The starting design, an 89-residue minibinder, sat with its second strand paired along a strand of the target, an archease domain-containing protein from Candidatus Lokiarchaeota. All structures and binding outcomes here were predicted by computer, not measured.

Target sequence: MEKNNLFSGYEFLNHPADVWVHAWGKTFEEAIENCVYSLMETMFEGSIIESKITRDIVIEEETKGSLLVAFLSEFLYIFDTDYLIFNHVKIDPIITNSAGKIELHAKCQGEVFDQLKHIPDIEVKAITYSYLEINEEKNRTEIKIVYDI

Starting design: EDEYLFELKYINKDGHKVRFRVELDDDELESLIELLAEKPDGHYERFRVERYDDDDEDDFRQELPLEAESEDQLEELRDIIEEVKEEND

The predicted pose of the binder on its target:
Amino acid sequence: MEKNNLFSGYEFLNHPADVWVHAWGKTFEEAIENCVYSLMETMFEGSIIESKITRDIVIEEETKGSLLVAFLSEFLYIFDTDYLIFNHVKIDPIITNSAGKIELHAKCQGEVFDQLKHIPDIEVKAITYSYLEINEEKNRTEIKIVYDI
Amino acid sequence: EDEYLFELKYINKDGHKVRFRVELDDDELESLIELLAEKPDGHYERFRVERYDDDDEDDFRQELPLEAESEDQLEELRDIIEEVKEEND
Repeated sequence: MEKNNLFSGYEFLNHPADVWVHAWGKTFEEAIENCVYSLMETMFEGSIIESKITRDIVIEEETKGSLLVAFLSEFLYIFDTDYLIFNHVKIDPIITNSAGKIELHAKCQGEVFDQLKHIPDIEVKAITYSYLEINEEKNRTEIKIVYDI
Repeated sequence: EDEYLFELKYINKDGHKVRFRVELDDDELESLIELLAEKPDGHYERFRVERYDDDDEDDFRQELPLEAESEDQLEELRDIIEEVKEEND
């Protein structure tokens, strides 16, 4: 059935110890965006995050898998260092640069974490390669990935 | 012109949290609100759209969650949004 071509999204799968996510979209970029939203939902479930600050992220890696892990890991790093959390991510079309590496440029929007407003939930220790799947089709990309908690 | 990220929240029969997301412009959001308000069984008469607008609607995205309580309601909401997208494009 093709009812959900209009929608992108994510869901949390059953995992005995960690957080297992299935994210999808029309493109790899959209699927990654939904991975970020699932990460924010994991870390701050129930929180209302406003778009007050813009942050650009640029990542360069050898493979789509390492690009995905590196990009998601940036959100953990940014929270640890600047206490920034995000409600919107827009990824430009991913390109292969002159060095043969793949580049991701994202414009991210959010705000500084505020313990009086935001509800911390699950601490994510790392983004992992465990059960990592990236399945790209013409008008649909699906990602499965595990966050270590 | 504002762009809104609309989110349908659902917990499926396996207990999995599921989120469906779609971008709406101002006209599409207005159409969605009108269609939801007109539903005859009243399931959506208490529908509330939460907007987080600190600024004068410049380039900031706003998140608009709505939770579906059943698979039938989820399908109805998705069908309504599909109709809104078709009518406005």

On binder strand 2, Lys17, Arg19 and Arg21 made backbone hydrogen bonds to target Phe12, Tyr10 and Ser8, while Lys17 and Arg19 formed salt bridges with target Glu45 and Glu41. Binder helix 2 joined strands 1 and 2 around Leu6 and Phe7 of the target's N-terminal loop. Each trial applied swaps to the parent sequence, the best design up to that point.

In silico, E3F+H16N+F60D+R78K sharply lowered predicted affinity. No reliable pose emerged, leaving the cause unclear. In the parent sequence, His16 had hydrogen-bonded to target Asn14, Phe60 had rested against target Ser51, and Arg78 against target Asn4 and Phe7.

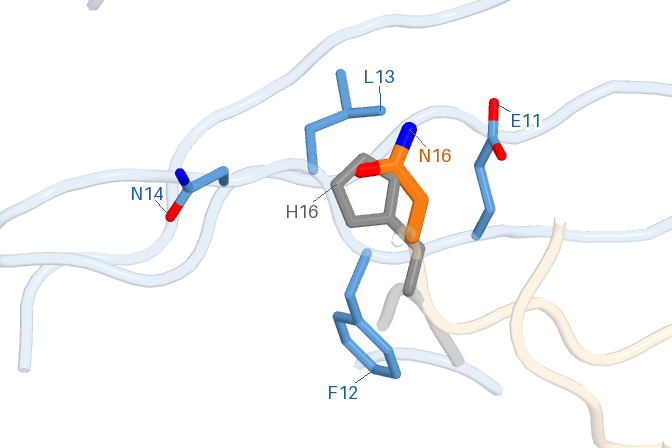
H16N beside target Glu11, Phe12, Leu13 and Asn14, with the old side chain gray, the new one orange and target residues blue. In every panel, a dashed line is a polar contact in that particular model; a bond that most other predictions lack is treated as absent in the text.

The next trial evaluated L5F+E7K+V22A+E75A, which badly hurt modelled binding. The variant could not be placed with confidence. Binder Val22 had covered target Leu6 and Phe7, and binder Leu5 had met target Tyr37, so shrinking one and enlarging the other may have spoiled the hydrophobic fit.

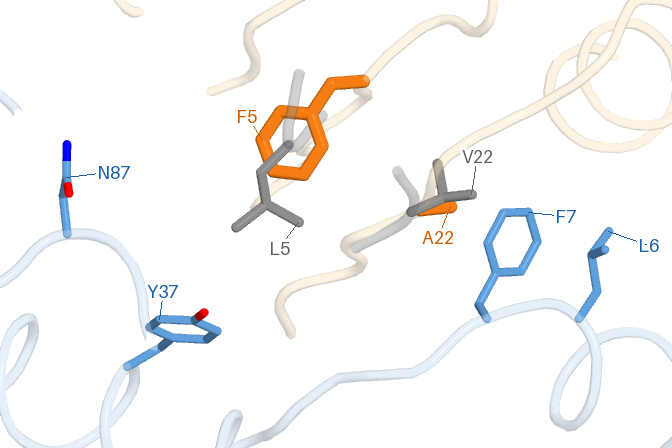
V22A and L5F with target Leu6, Phe7 and Tyr37.

Benchmarked against the parent sequence, L8P+F60H+I81R+E82V ranked far lower for predicted binding. Its pose was uncertain. Binder Leu8 and Ile81 had both touched target Phe7; a strand-disrupting proline and a charged arginine were probably poor substitutes around that ring.

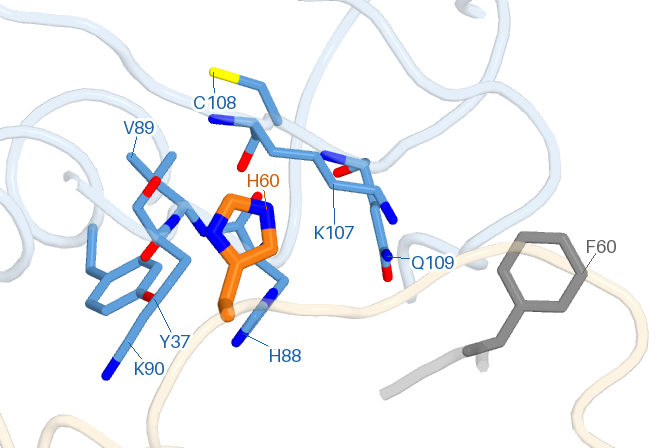
F60H, laid onto the earlier design's pose, near target His88 and Gln109.

E50P+R78M yielded a much tighter predicted binder and became the parent sequence. On helix 2, Met78 kept arginine's contacts with target Asn4 and Phe7 and also reached target Met1. A flexible, uncharged side chain plausibly suited this greasy patch better. Binder position 50, on strand 3, made no lasting contact before or after, though a contribution from proline could not be excluded.

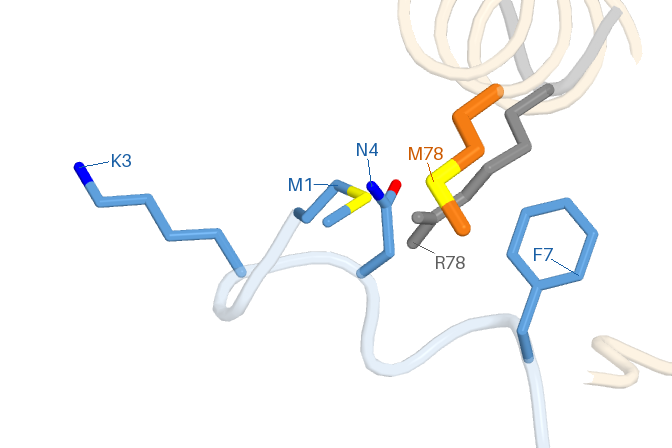
R78M with target Met1, Asn4 and Phe7.

Under L8F+K17H, the computed interaction was strongly disfavoured. Binder Phe8 still met target Phe7, as leucine had. Binder His17 kept the backbone bond to target Phe12 but lost the salt bridge to target Glu45, a likely cost of a shorter, mostly neutral side chain.

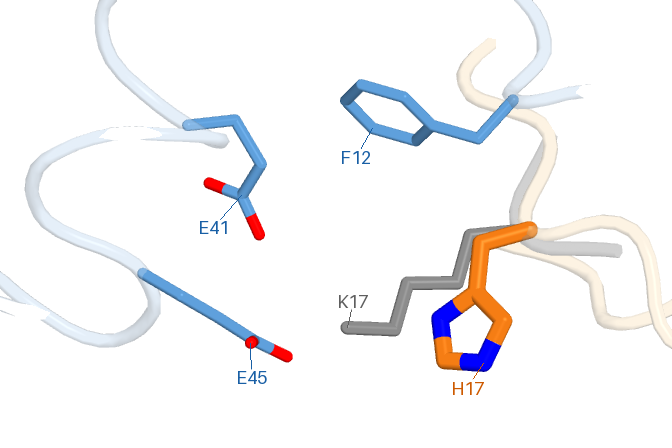
K17H with target Phe12, Glu41 and Glu45.

E7M+K17M+R21G+D53K was predicted to lower affinity greatly. No dependable pose was found, but the swaps removed both the charge that had paired with target Glu45 and the side chain that had lain against target Tyr37. Glycine may also have loosened binder strand 2.

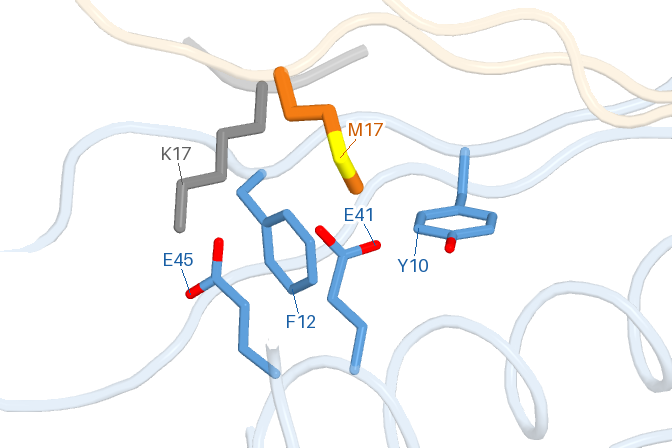
K17M, laid onto the earlier design's pose, near target Phe12, Glu41 and Glu45.

Binding was modelled for R61H+E71K, which weakened it. On strand 4, His61 touched target His88 as arginine had. On helix 2, Lys71 lost glutamate's faint contact with target Met1, and the unchanged Glu82 left target Leu6, hinting that the binder's helix sat less snugly.

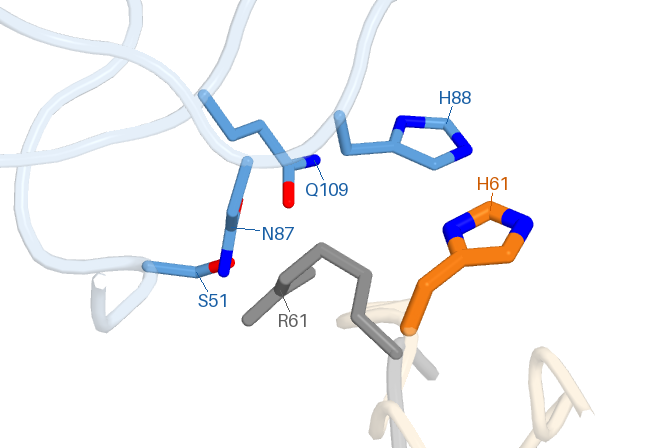
R61H with target Ser51, Asn87 and His88.

Against the parent sequence, H16Y+F20Q ranked far lower for computed binding. The complex could not be modelled reliably. Binder Phe20 had lain against target Phe7 and Trp24, an aromatic surface that polar glutamine probably suited poorly. Tyrosine also replaced the histidine that had bonded to target Glu11 and Asn14.

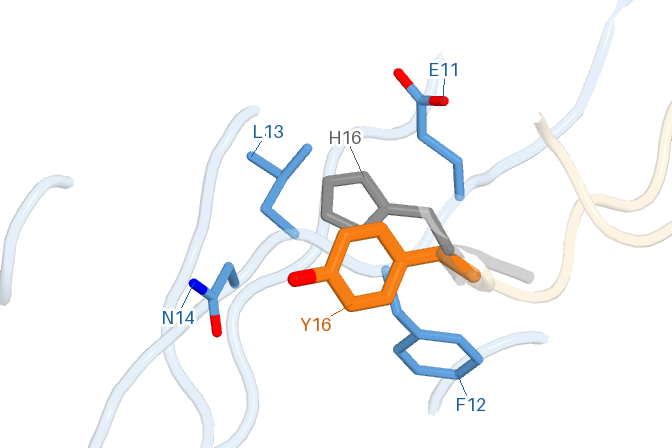
H16Y with target Glu11, Phe12, Leu13 and Asn14.

F6V+H16N+G42I+E75D gave a tighter modelled binder, and all four swaps were carried forward. Binder Asn16 kept the contact with target Phe12 and the hydrogen bond to target Asn14, but gave up target Glu11 and Leu13. The other positions had no stable target contacts, so the interface did not explain the gain. H16N had also appeared in the first trial, showing how little a group's outcome can say about one swap.

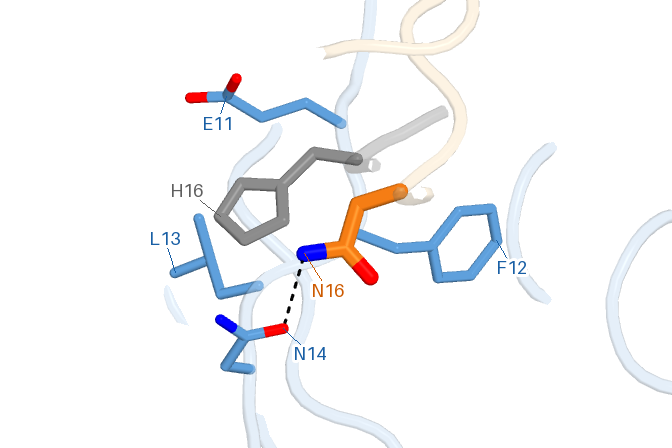
H16N with target Glu11, Phe12, Leu13 and Asn14.

With F20R+R21Q+M78P+I81V, predicted interaction was heavily disfavoured. No trustworthy pose resulted. Binder Phe20, Met78 and Ile81 had all bordered target Phe7, and a new charge plus a helix-breaking proline may have dismantled that pocket.

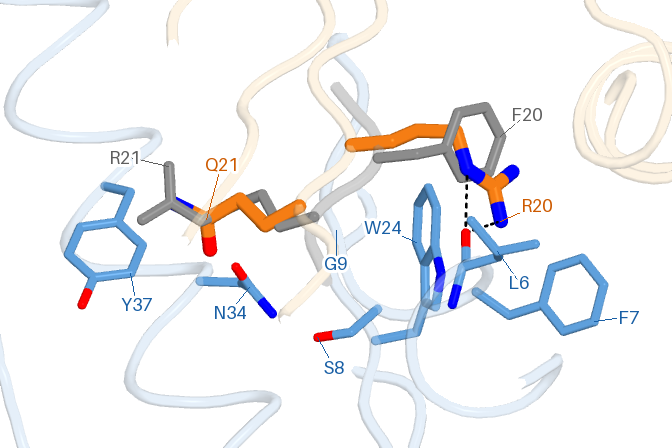
F20R and R21Q with target Phe7, Trp24 and Tyr37.

In silico, D14K+K17R+F47D+E82D left expected affinity about the same, and the parent sequence stayed. Binder Arg17 kept the backbone pairing and bridged to target Glu41 instead of Glu45, suggesting that either acid could serve. Binder Asp47 lost phenylalanine's contact with target Ile48, and Asp82 lost a hydrogen bond to target Asn4. New bonds from binder Asn12 and Asn16 to target Glu11 may have compensated.

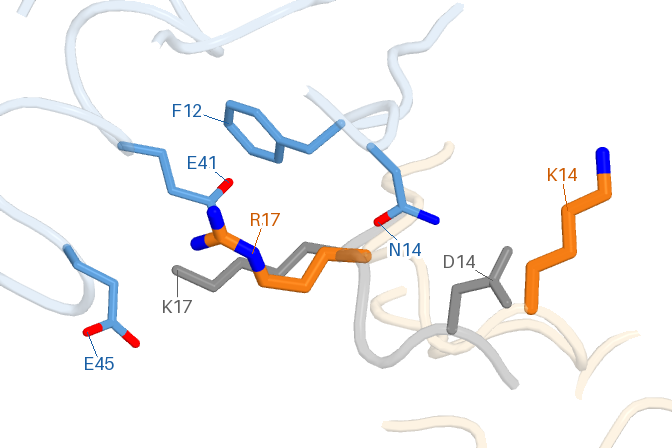
K17R and D14K with target Asn14, Glu41 and Glu45.

The following trial evaluated F20L+Y52F+R61Y+M78F, which hurt predicted binding. Binder Leu20, Tyr61 and Phe78 retained their predecessors' partners, and Phe78 added target Lys3. However, binder Leu8 came away from target Phe7, and Glu82 from target Leu6, so the reshaped pocket perhaps held the loop less well.

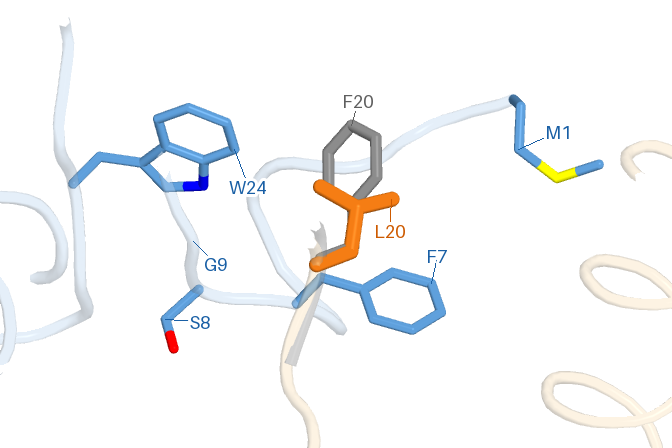
F20L with target Phe7 and Trp24.

Compared with the parent sequence, E7D+D14K+K17Q+K85Y ranked much lower for modelled binding. Binder Gln17 hydrogen-bonded to target Tyr10 and Glu41 but lost the salt bridge to target Glu45, while binder Tyr85 stayed against target Leu6. Neutral hydrogen bonds apparently could not replace a positive charge here, although K17Q was not tested alone.

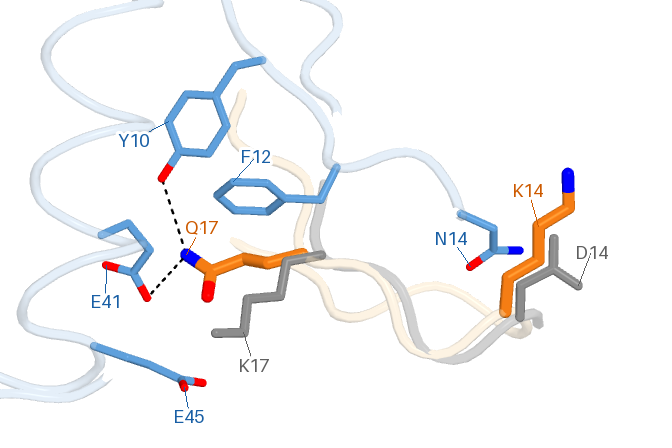
K17Q and D14K with target Tyr10, Asn14, Glu41 and Glu45.

K9I+I81V yielded a looser predicted binder. Position 9, on binder strand 1, had no persistent target contact in either form. Binder Val81 still touched target Phe7 but, being a carbon smaller than isoleucine, may have filled the space less well. A new salt bridge from binder Lys17 to target Glu41 did not make up the difference.

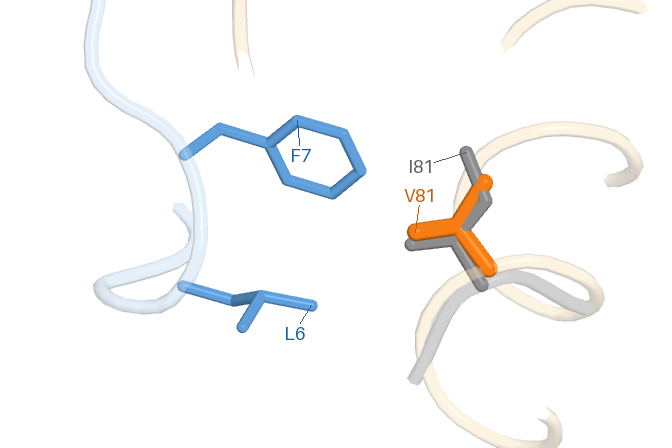
I81V with target Leu6 and Phe7.

Under F20L+V22S+I81V+N88Y, the modelled interaction was disfavoured. Binder Ser22 traded valine's packing against target Leu6 for a hydrogen bond to its backbone. Binder positions 20, 22 and 81 all still reached target Phe7, but their smaller side chains probably buried it less completely.

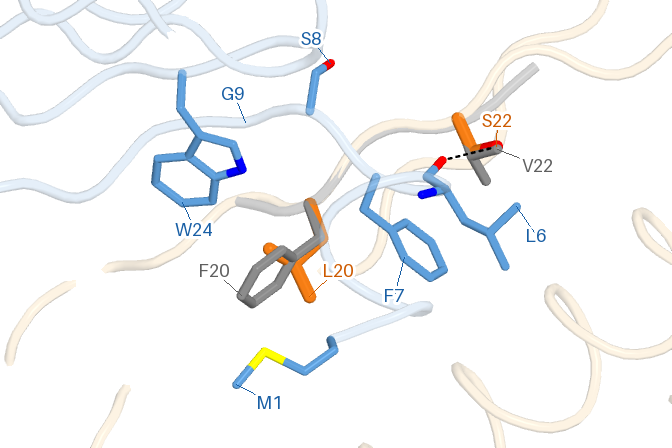
F20L and V22S with target Leu6, Phe7 and Trp24.

E7V+V18A+Y52K+E71N was predicted to leave affinity roughly unchanged and was not kept. Binder Ala18 still met target Glu11. In a binder loop, Lys52 gained a backbone hydrogen bond with target Ser51, while on helix 2 Asn71 only grazed target Met1. These changes were either minor or cancelled out.

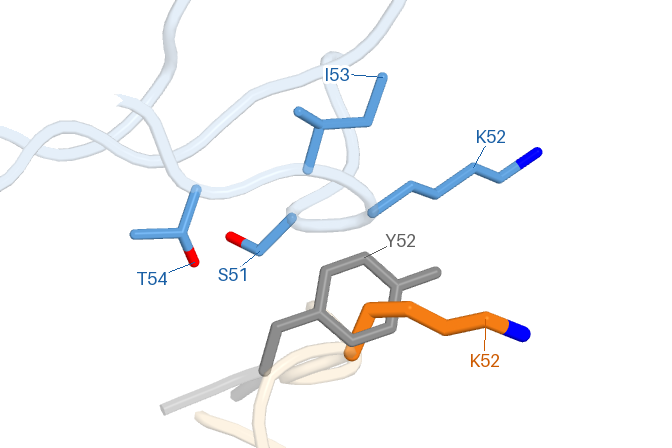
Y52K with target Ser51 and Thr54.

Binding was computed for F20H+R61Y+E71D+I80A, which reduced it. Binder His20 still contacted target Phe7 and Trp24, though with a more polar ring. Hydrogen bonds from binder positions 61 and 16 to target His88 and Asn14 disappeared, as did position 71's contact with target Met1. Any of these could have contributed.

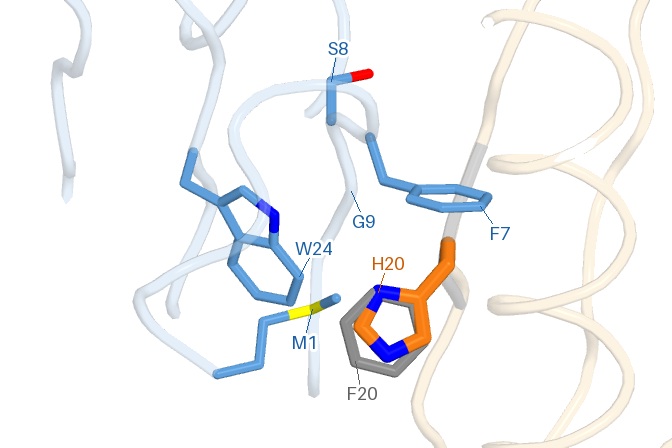
F20H with target Met1, Phe7 and Trp24.

Benchmarked against the parent sequence, D14L+E82D ranked about equally for predicted binding and was not adopted. Binder Leu14 merely brushed target Asn14, as aspartate had. The shorter Asp82 stayed on target Leu6 but lost its hydrogen bond to target Asn4, and binder Arg61 lost its bond to target His88. Neither bond seemed essential.

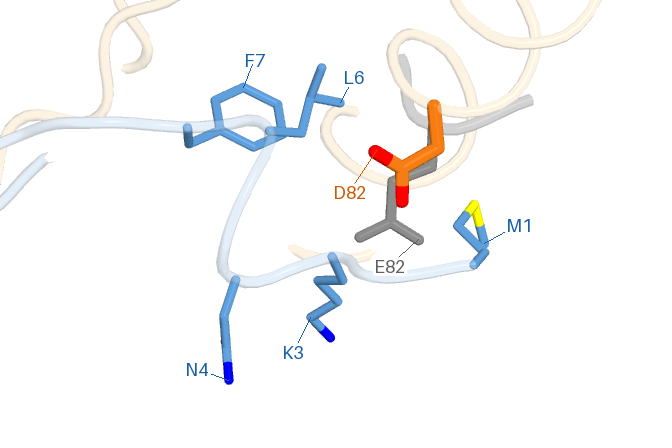
E82D with target Asn4 and Leu6.

R21D+E82L produced a much looser predicted binder. Binder Asp21 kept the backbone bond to target Ser8 but no longer lay against target Tyr37, and binder Arg19 lost its salt bridge to target Glu41. A short acid probably suited this aromatic, acidic surface poorly. Binder Leu82 touched target Lys3 and Leu6 but gave up the bond to target Asn4.

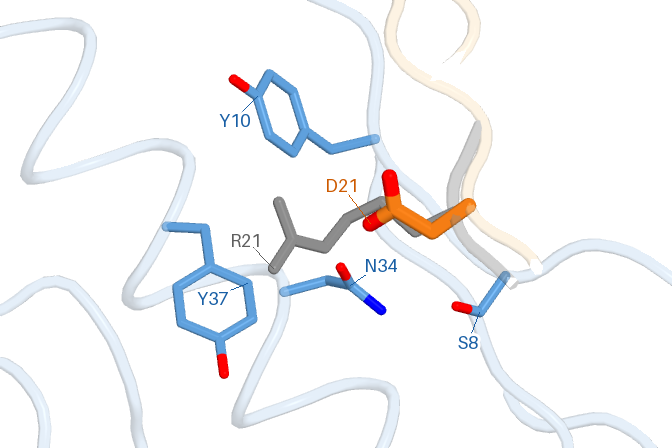
R21D with target Ser8, Tyr10 and Tyr37.

The best design overall carried F6V+H16N+G42I+E50P+E75D+R78M and ranked far above the start for predicted binding, with a confidently modelled interface.

Final sequence: EDEYLVELKYINKDGNKVRFRVELDDDELESLIELLAEKPDIHYERFRVPRYDDDDEDDFRQELPLEAESEDQLDELMDIIEEVKEEND

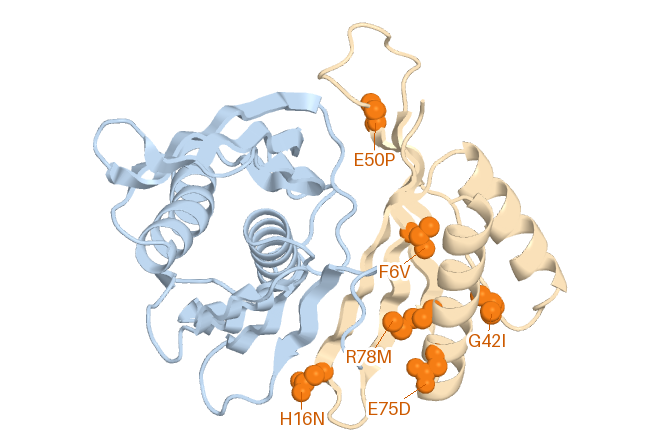
The final complex, with the target pale blue, the binder pale orange and side chains that differ from the start as orange spheres.

The predictions favoured a binder strand paired with target Ser8, Tyr10 and Phe12, with positive side chains at binder positions 17 and 19 facing target Glu41 and Glu45, and a long Arg21 lying on target Tyr37. They also favoured a well-filled hydrophobic pocket around target Phe7, built from binder Leu8, Phe20, Val22, Met78 and Ile81, with Phe20 also meeting target Trp24. At the edges, a small polar Asn16 sufficed, and binder positions 14, 18 and 82 tolerated some change.

Because swaps always came in groups, these preferences remained inferences. The changes that the predictions argued against were neutralising binder position 17, shortening or acidifying position 21, replacing Phe20, shrinking or charging the pocket around target Phe7, and putting proline into its walls.